Side-chain swaps in a minibinder against a Likavirus DUF7417 protein

The target was the DUF7417 domain-containing protein from Likavirus.

Target sequence: MSKMGNLVVELIDYESGNLDDAETLDLFGRLVKSGFAWSLQGSYGRTAQALINEGWISETGEVLAIP

Starting binder: DEEEEEELSEEDKEFYEILEEYLDNIDEARAFLILIILRLGHKPAAGNPEAFRMIREIKYVIANSNDRDEIISFIVKSQKVLEELENQ

Predicted complex (target, then binder):
């Protein structure tokens, strides 16, 4: 399964309400690292940017804090 | 209006190329369409007649198309509708 295919599967879980906070941070960190946060659609980019601005993930996608 | 190619912007063509490059197979493309259905079911798109129609079209494409490139083209089309509904 491709990198994008794996991210799509996990985004389905995210949209279904099936991810906890740590899994959500890991997902958005990986979206930032791949650049797909900015390529797939504006809402994911906005969410990723909010997480960066609040200090949960770095601008390069590293998870910085877990609740 | 200087141009008559209003269905696909340069941004939409770039998105198509990203999907074409990074989705390895038809099942991954179908999964992307499933993701779009879920998003159309969330506010603010949920309940809009256009969201319902797009969900029905997506389900038809998932069930009846065996052409990966056709499915990717439909991802681009449906994503555009989703984004428009999310920006209302």
């Amino acid at each position: 399964m491709s990198k994008m295919g794996n991210l799509v599967v996990e985004l389905i879980d995210y949209e279904s309400g099936n991810l906890d906070d740590a899994e959500t941070l890991d997902l958005f960190g990986r979206l930032v690292k791949s650049g797909f946060a900015w390529s797939l659609q504006g809402s994911y980019g906005r969410t990723a940017q909010a997480l960066i601005n609040e200090g949960w993930i770095s601008e390069t996608g590293e998870v910085l804090a877990i609740p | 209006d200087e141009e008559e190619e209003e269905e696909l912007s340069e941004e939409d063509k770039e998105f198509y190329e990203i999907l074409e490059e990074y989705l390895d197979n038809i099942d991954e493309a179908r999964a992307f369409l499933i993701l779009i259905i879920l998003r159309l079911g969330h506010k603010p798109a949920a309940g809009n007649p256009e969201a319902f129609r797009m969900i029905r079209e997506i389900k038809y494409v998932i069930a009846n198309s065996n052409d990966r490139d056709e499915i990717i083209s439909f991802i681009v089309k449906s994503q555009k509708v989703l984004e428009e509904l999310e920006n209302q």

All structures and binding outcomes here were predicted from modelled interfaces, and none was measured.

Variant 1 took on L35->F, and the predicted result was a large loss of binding. In the starting design, which served as the baseline, L35 in binder helix 3 lay against target L11, I12 and E15. With phenylalanine there, the binder could not be placed reliably on the target, perhaps because a rigid ring was too bulky for the space leucine filled. The swap was dropped.

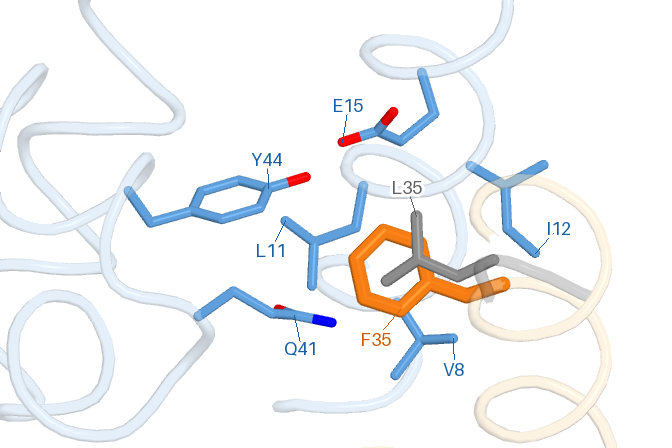
L35->F with the old side chain in gray, the new one in orange, and target V8, L11, I12, E15, Q41 and Y44 in blue. Only one of the repeated predictions is pictured each time, with dashes for its possible hydrogen bonds; the text follows the consensus of the predictions, so the two can differ.

As a result of F15->H and I34->V, the computed affinity of variant 2 decreased sharply. Binder F15 in helix 2 had covered target L40, and I34 in helix 3 had met target I12. The variant gave no dependable complex. A more polar ring and a shorter branch both offer less hydrophobic surface, so either could have been responsible. The baseline stood.

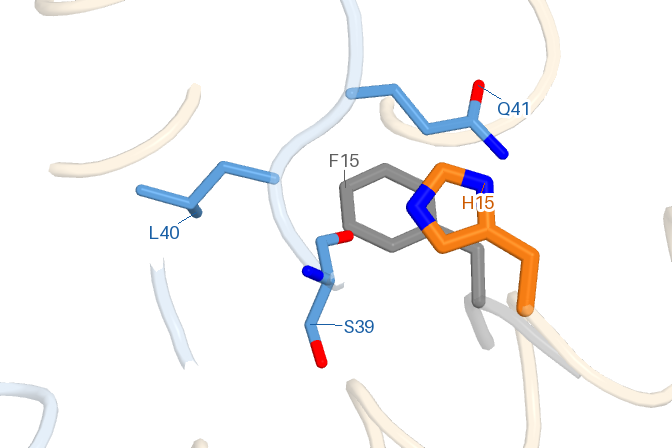
F15->H beside target S39, L40 and Q41.

Given A31->L, variant 3 was expected to surpass the baseline in binding the target. Alanine at this helix 3 position had only grazed target V8 and I12, whereas leucine packed against I12. Elsewhere, binder E28 gained contact with target M1, and binder Q79 formed a hydrogen bond to target Q41. The benefit may have come from the longer side chain's reach, from these adjustments, or from both. This became the baseline.

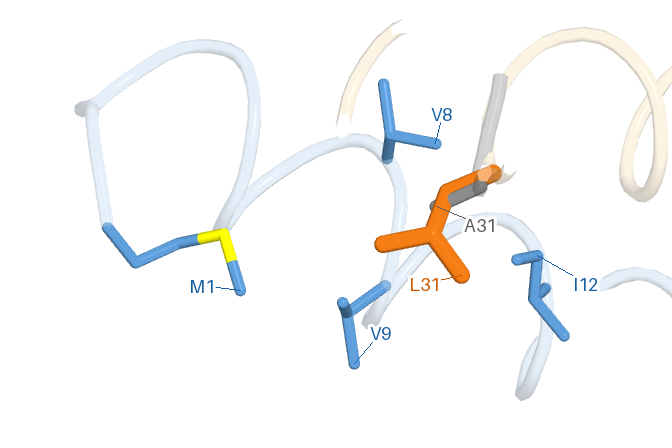
A31->L with target M1, V8, V9 and I12.

With I36->Q and E83->Q installed, variant 4 was predicted to be a far inferior binder. Binder I36 in helix 3 had made only glancing contact with target Q41, while E83 in helix 5 had hydrogen-bonded to the backbone of target G42. The variant's placement was uncertain. Removing the charge may have weakened that bond, or a polar residue at 36 may have disturbed the binder's own packing. Neither swap was kept.

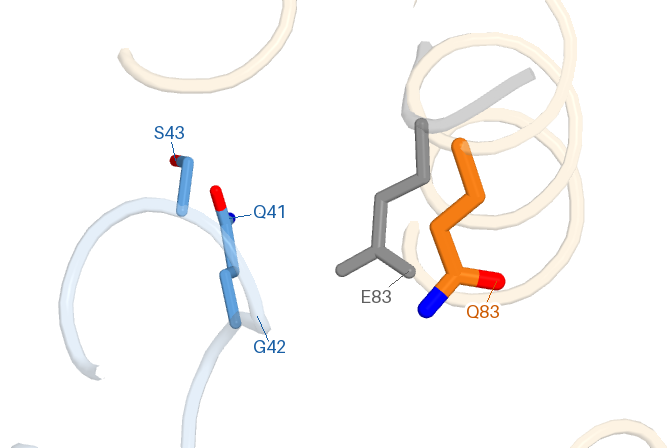
E83->Q near target Q41, G42 and S43, with the variant laid onto the earlier design's pose.

When the binder carried D24->S and Q79->A, in variant 5, its modelled affinity fell steeply. The binder's loop residue D24 had rested against target S2, and Q79 in helix 5 had both touched and hydrogen-bonded to target Q41. No trustworthy bound arrangement emerged. Alanine cannot make that side-chain bond, a plausible cost, though one that could not be separated from the loop swap. Both were discarded.

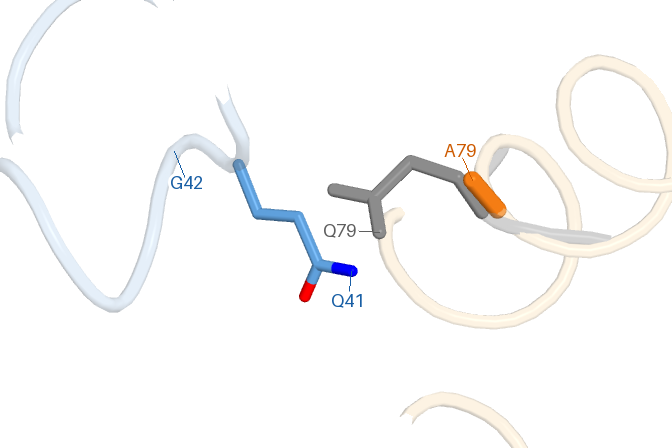
Q79->A near target Q41 and G42, with the variant superimposed on the earlier design's pose.

Variant 6 took on H42->N, and the result was essentially no change in predicted binding. Histidine in this binder loop had hydrogen-bonded to both the backbone and side chain of target E15. Asparagine kept those bonds without the ring's packing, which suggested that the polar contacts mattered more than the ring. Binder R39 lost its contact with target Q41, and binder Q79 its hydrogen bond to the same residue, at no evident cost. The baseline retained H42.

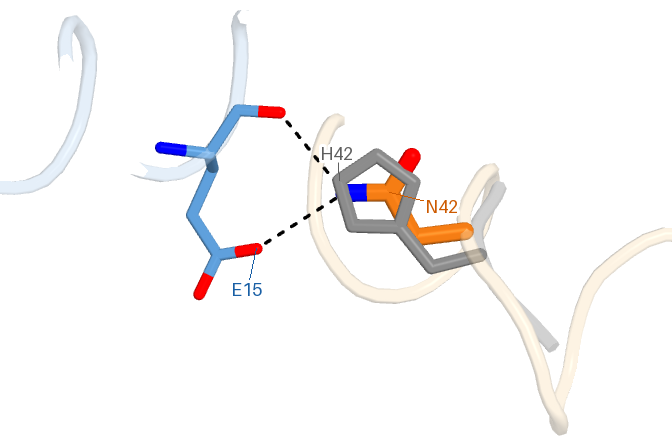
H42->N next to target E15.

As a result of E28->K and R39->H, predicted affinity decreased greatly in variant 7. Both positions lay in binder helix 3. E28 had hydrogen-bonded to the backbone and side chain of target S2 and touched M1 and G5. R39 had lain along target E15, Q41 and Y44, with hydrogen bonds to Q41 and S43. The variant found no convincing position on the target. Lysine cannot accept hydrogen bonds as glutamate does, and histidine lacks arginine's reach, so either swap could have done the damage. The baseline was unchanged.

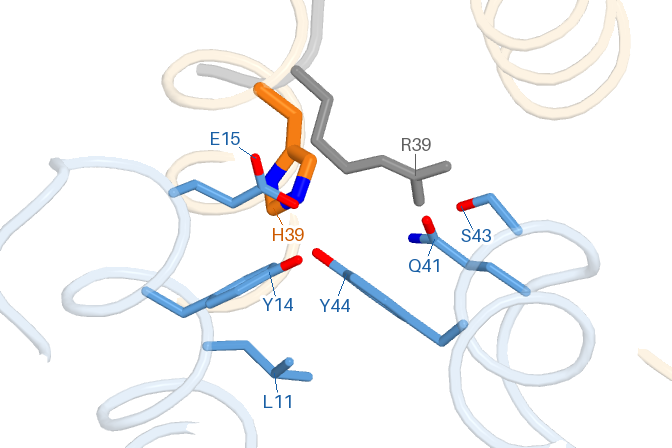
R39->H among target L11, Y14, E15, Q41, S43 and Y44, with the variant laid onto the earlier design's pose.

Given Y22->H and L38->I, variant 8 was expected to bind better than the baseline. In binder helix 2, H22 lay against target M4 and F36 as tyrosine had, and its backbone still hydrogen-bonded to target S2. In helix 3, I38 kept leucine's contacts with target I12 and E15. One swap preserved a flat ring and the other a branched hydrophobic group, but the unchanged contacts did not explain the gain or assign it to either. Both were carried into the new baseline.

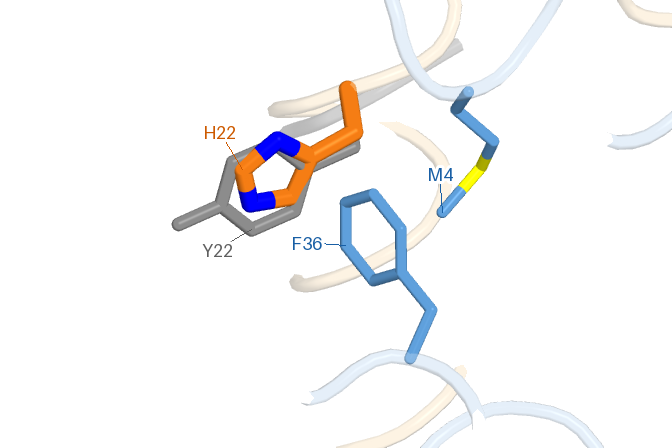
Y22->H with target M4 and F36.

With I18->L and L31->D installed, variant 9 was modelled as a superior binder. In binder helix 2, I18 had only brushed target M4 and S39, whereas L18 settled against M4, F36 and S39. Moving the branch farther from the backbone may have improved the fit to this largely hydrophobic patch. Binder L31 was by now only in light contact with target M1, V8, V9 and I12, and D31 likewise skimmed V8, V9 and I12, so a large hydrophobic group seemed unnecessary there. Neither swap was tested alone, and both entered the baseline.

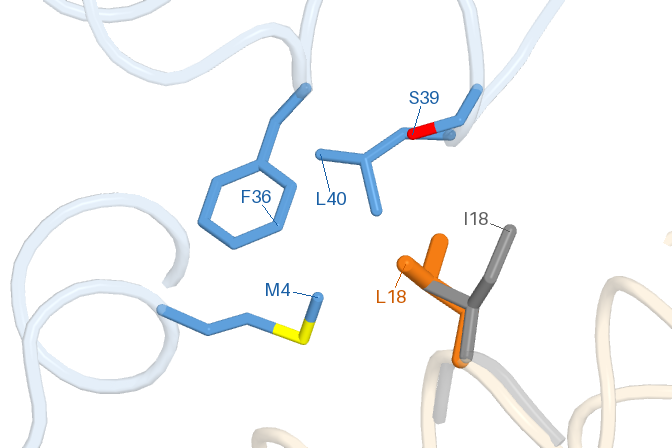
I18->L beside target M4, F36, S39 and L40.

When the binder carried L35->Y, in variant 10, its computed affinity fell far below the baseline's. Tyrosine kept the contacts with target L11, I12 and E15 and added packing and a hydrogen bond to target Y44. Binder helix 2, however, sat differently. Its F15 gained target F36 and S39, and its L19 gained F36, while L18 lost target M4 and S39 and H22 lost its backbone bond to target S2. As with phenylalanine, the ring may have been too large for the original fit. Leucine stayed.

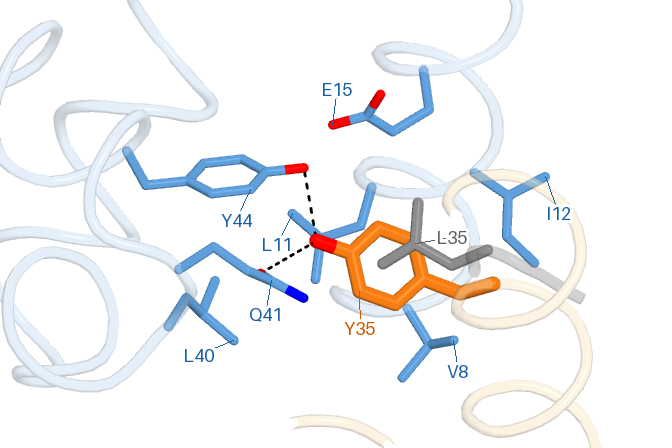
L35->Y among target V8, L11, I12, E15, L40, Q41 and Y44.

Variant 11 took on E28->Y, and the predicted result was a severe loss of binding. Binder E28 had hydrogen-bonded to the backbone and side chain of target S2 while fitting against S2 and G5. With tyrosine, no reliable complex was obtained. A carboxylate is well suited to the hydrogen-bond donors near the start of a helix, where target S2 sat, and a bulky neutral ring probably could not replace it. The swap was dropped.

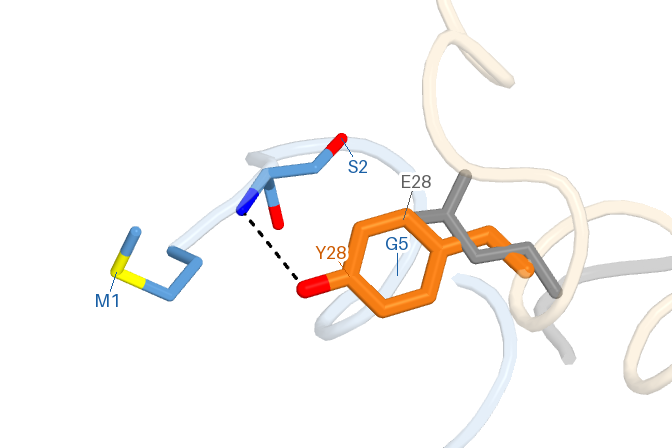
E28->Y near target M1, S2 and G5.

As a result of L23->I and E28->F, the modelled affinity of variant 12 decreased sharply. The binder's loop residue L23 had leaned on target M4, close to where binder E28 held target S2. The variant's docking was too uncertain to read new contacts. Phenylalanine has no polar group for the bonds to S2, a likely cost, though the altered branching at 23 may also have contributed. The baseline stood.

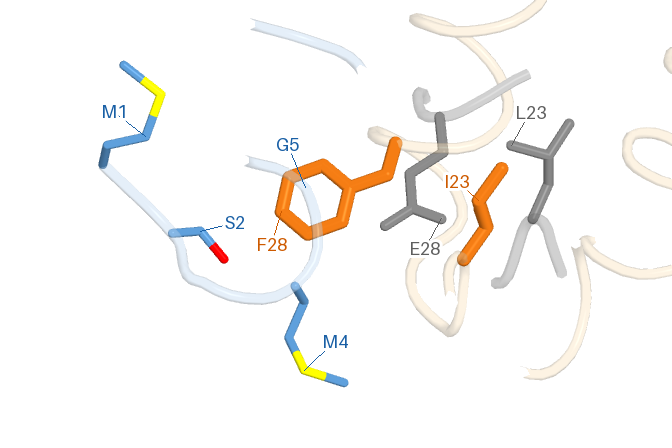
E28->F and L23->I with target M1, S2, M4 and G5.

Given E28->D and E83->K, variant 13 was expected to fall well short of the baseline in binding. Binder D28 kept a hydrogen bond to the side chain of target S2 but lost the backbone bond and the packing against S2 and G5. Binder K83 touched target Q41 as glutamate had. Helix 2 gained and lost the same contacts as in variant 10, so that shift was not specific to tyrosine. Aspartate's shorter reach and the charge reversal at 83 were both possible causes. Neither swap was kept.

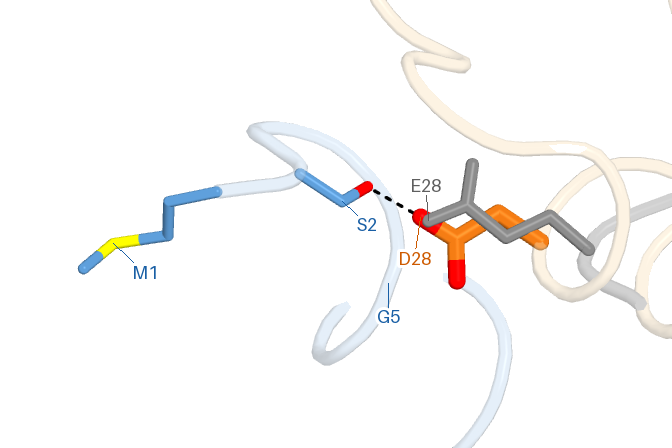
E28->D beside target M1, S2 and G5.

With E28->D and M54->R installed, variant 14 was predicted to be a much poorer binder. Here binder D28 kept the bonds to the backbone and side chain of target S2 and the contact with G5, losing only the packing against S2. Binder L35 gained target V8. Position 54 in binder helix 4 had no consistent target contact before or after. These small differences did not account for so large a loss, although arginine might have unsettled the binder's own fold. The baseline remained.

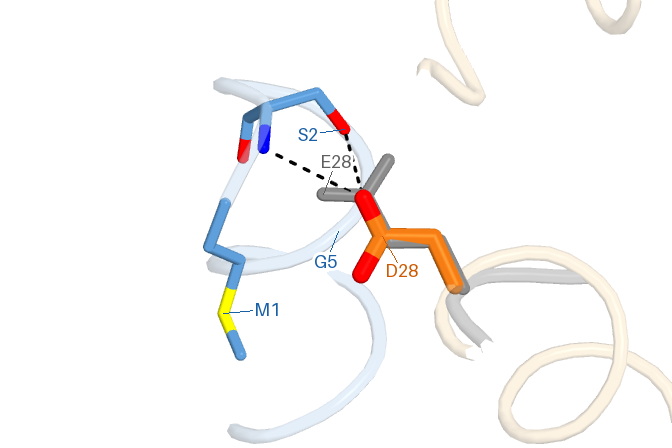
E28->D with target M1, S2 and G5.

When the binder carried Q79->M, in variant 15, its predicted affinity fell a long way. In the baseline, binder Q79 hydrogen-bonded to the backbone of target L40 and lay against Q41. Methionine only packed against L40. Since it is similar in size but lacks the amide, the result suggested that this stretch of the target needed a hydrogen-bonding partner. Glutamine was retained.

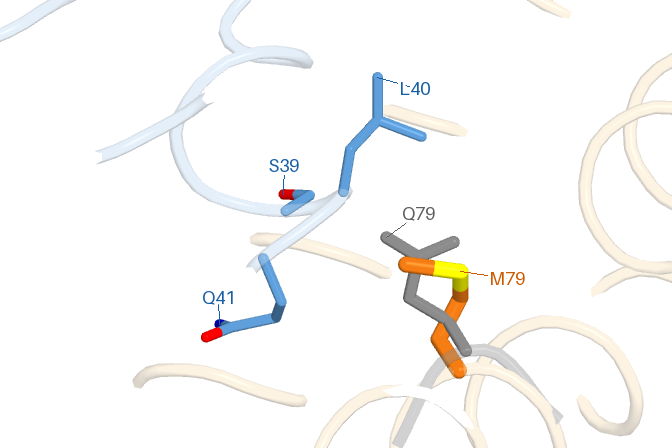
Q79->M near target S39, L40 and Q41, with the old binder laid onto the new pose.

Variant 16 took on E28->D and L35->Y, and the computed result was a large loss of binding. Binder D28 held only the side-chain bond to target S2, while Y35 met target L11, I12, E15 and Y44 and hydrogen-bonded to Y44. Binder F15 and L19 gained target F36, but L18 again lost target M4 and S39, and H22 its backbone bond to target S2. The added contacts apparently did not compensate for those lost, and both swaps were set aside.

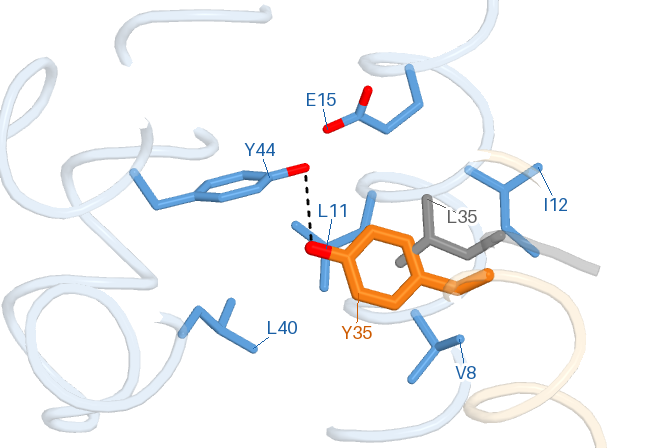
L35->Y among target V8, L11, I12, E15, L40 and Y44.

The best design overall was variant 9, which differed from the start by I18->L, Y22->H, A31->D (by way of leucine) and L38->I. It was predicted to bind far better than the starting design, and its interface was modelled with confidence.

Final binder: DEEEEEELSEEDKEFYELLEEHLDNIDEARDFLILIIIRLGHKPAAGNPEAFRMIREIKYVIANSNDRDEIISFIVKSQKVLEELENQ

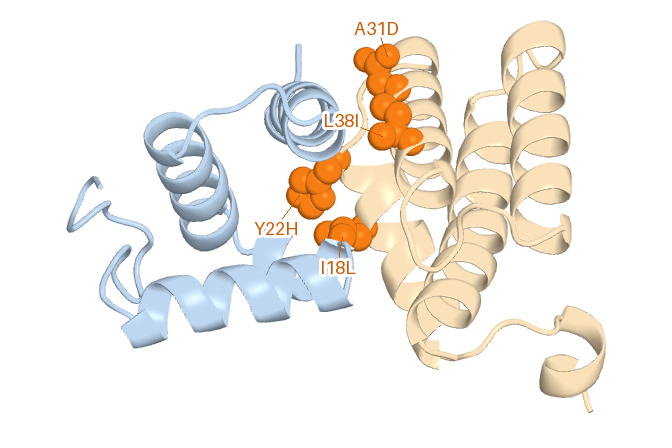
The whole final complex, with the target in pale blue, the binder in pale orange and the side chains that differ from the start as orange spheres.

The predictions favored a binder with closely fitted hydrophobic side chains flanked by polar contacts. From binder helix 3, F32, I34, L35 and I38 together covered target V8, L11, I12 and L40, with leucine strongly preferred to either aromatic residue tried at 35. Binder F15, L18, L19, H22 and L23 together covered target M4, F36, S39 and L40. Leucine at 18, histidine at 22 and isoleucine at 38 were each favored only as part of a paired swap, and position 31 accommodated both leucine and aspartate.

Among the polar contacts, the predictions most clearly favored glutamate at binder position 28, bonding to target S2, and glutamine at 79, bonding to target L40 or Q41. Binder position 42 could engage target E15 with either histidine or asparagine. In the final model, binder R39 formed a salt bridge with target E15 and hydrogen bonds to Q41 and S43, while binder E83 and E86 also met Q41, though their individual contributions were never isolated. The predictions argued against aromatic rings at 28 or 35 and against removing the amide at 79. Shortening or reversing the charged side chain at 28 also fared badly, though always alongside another swap.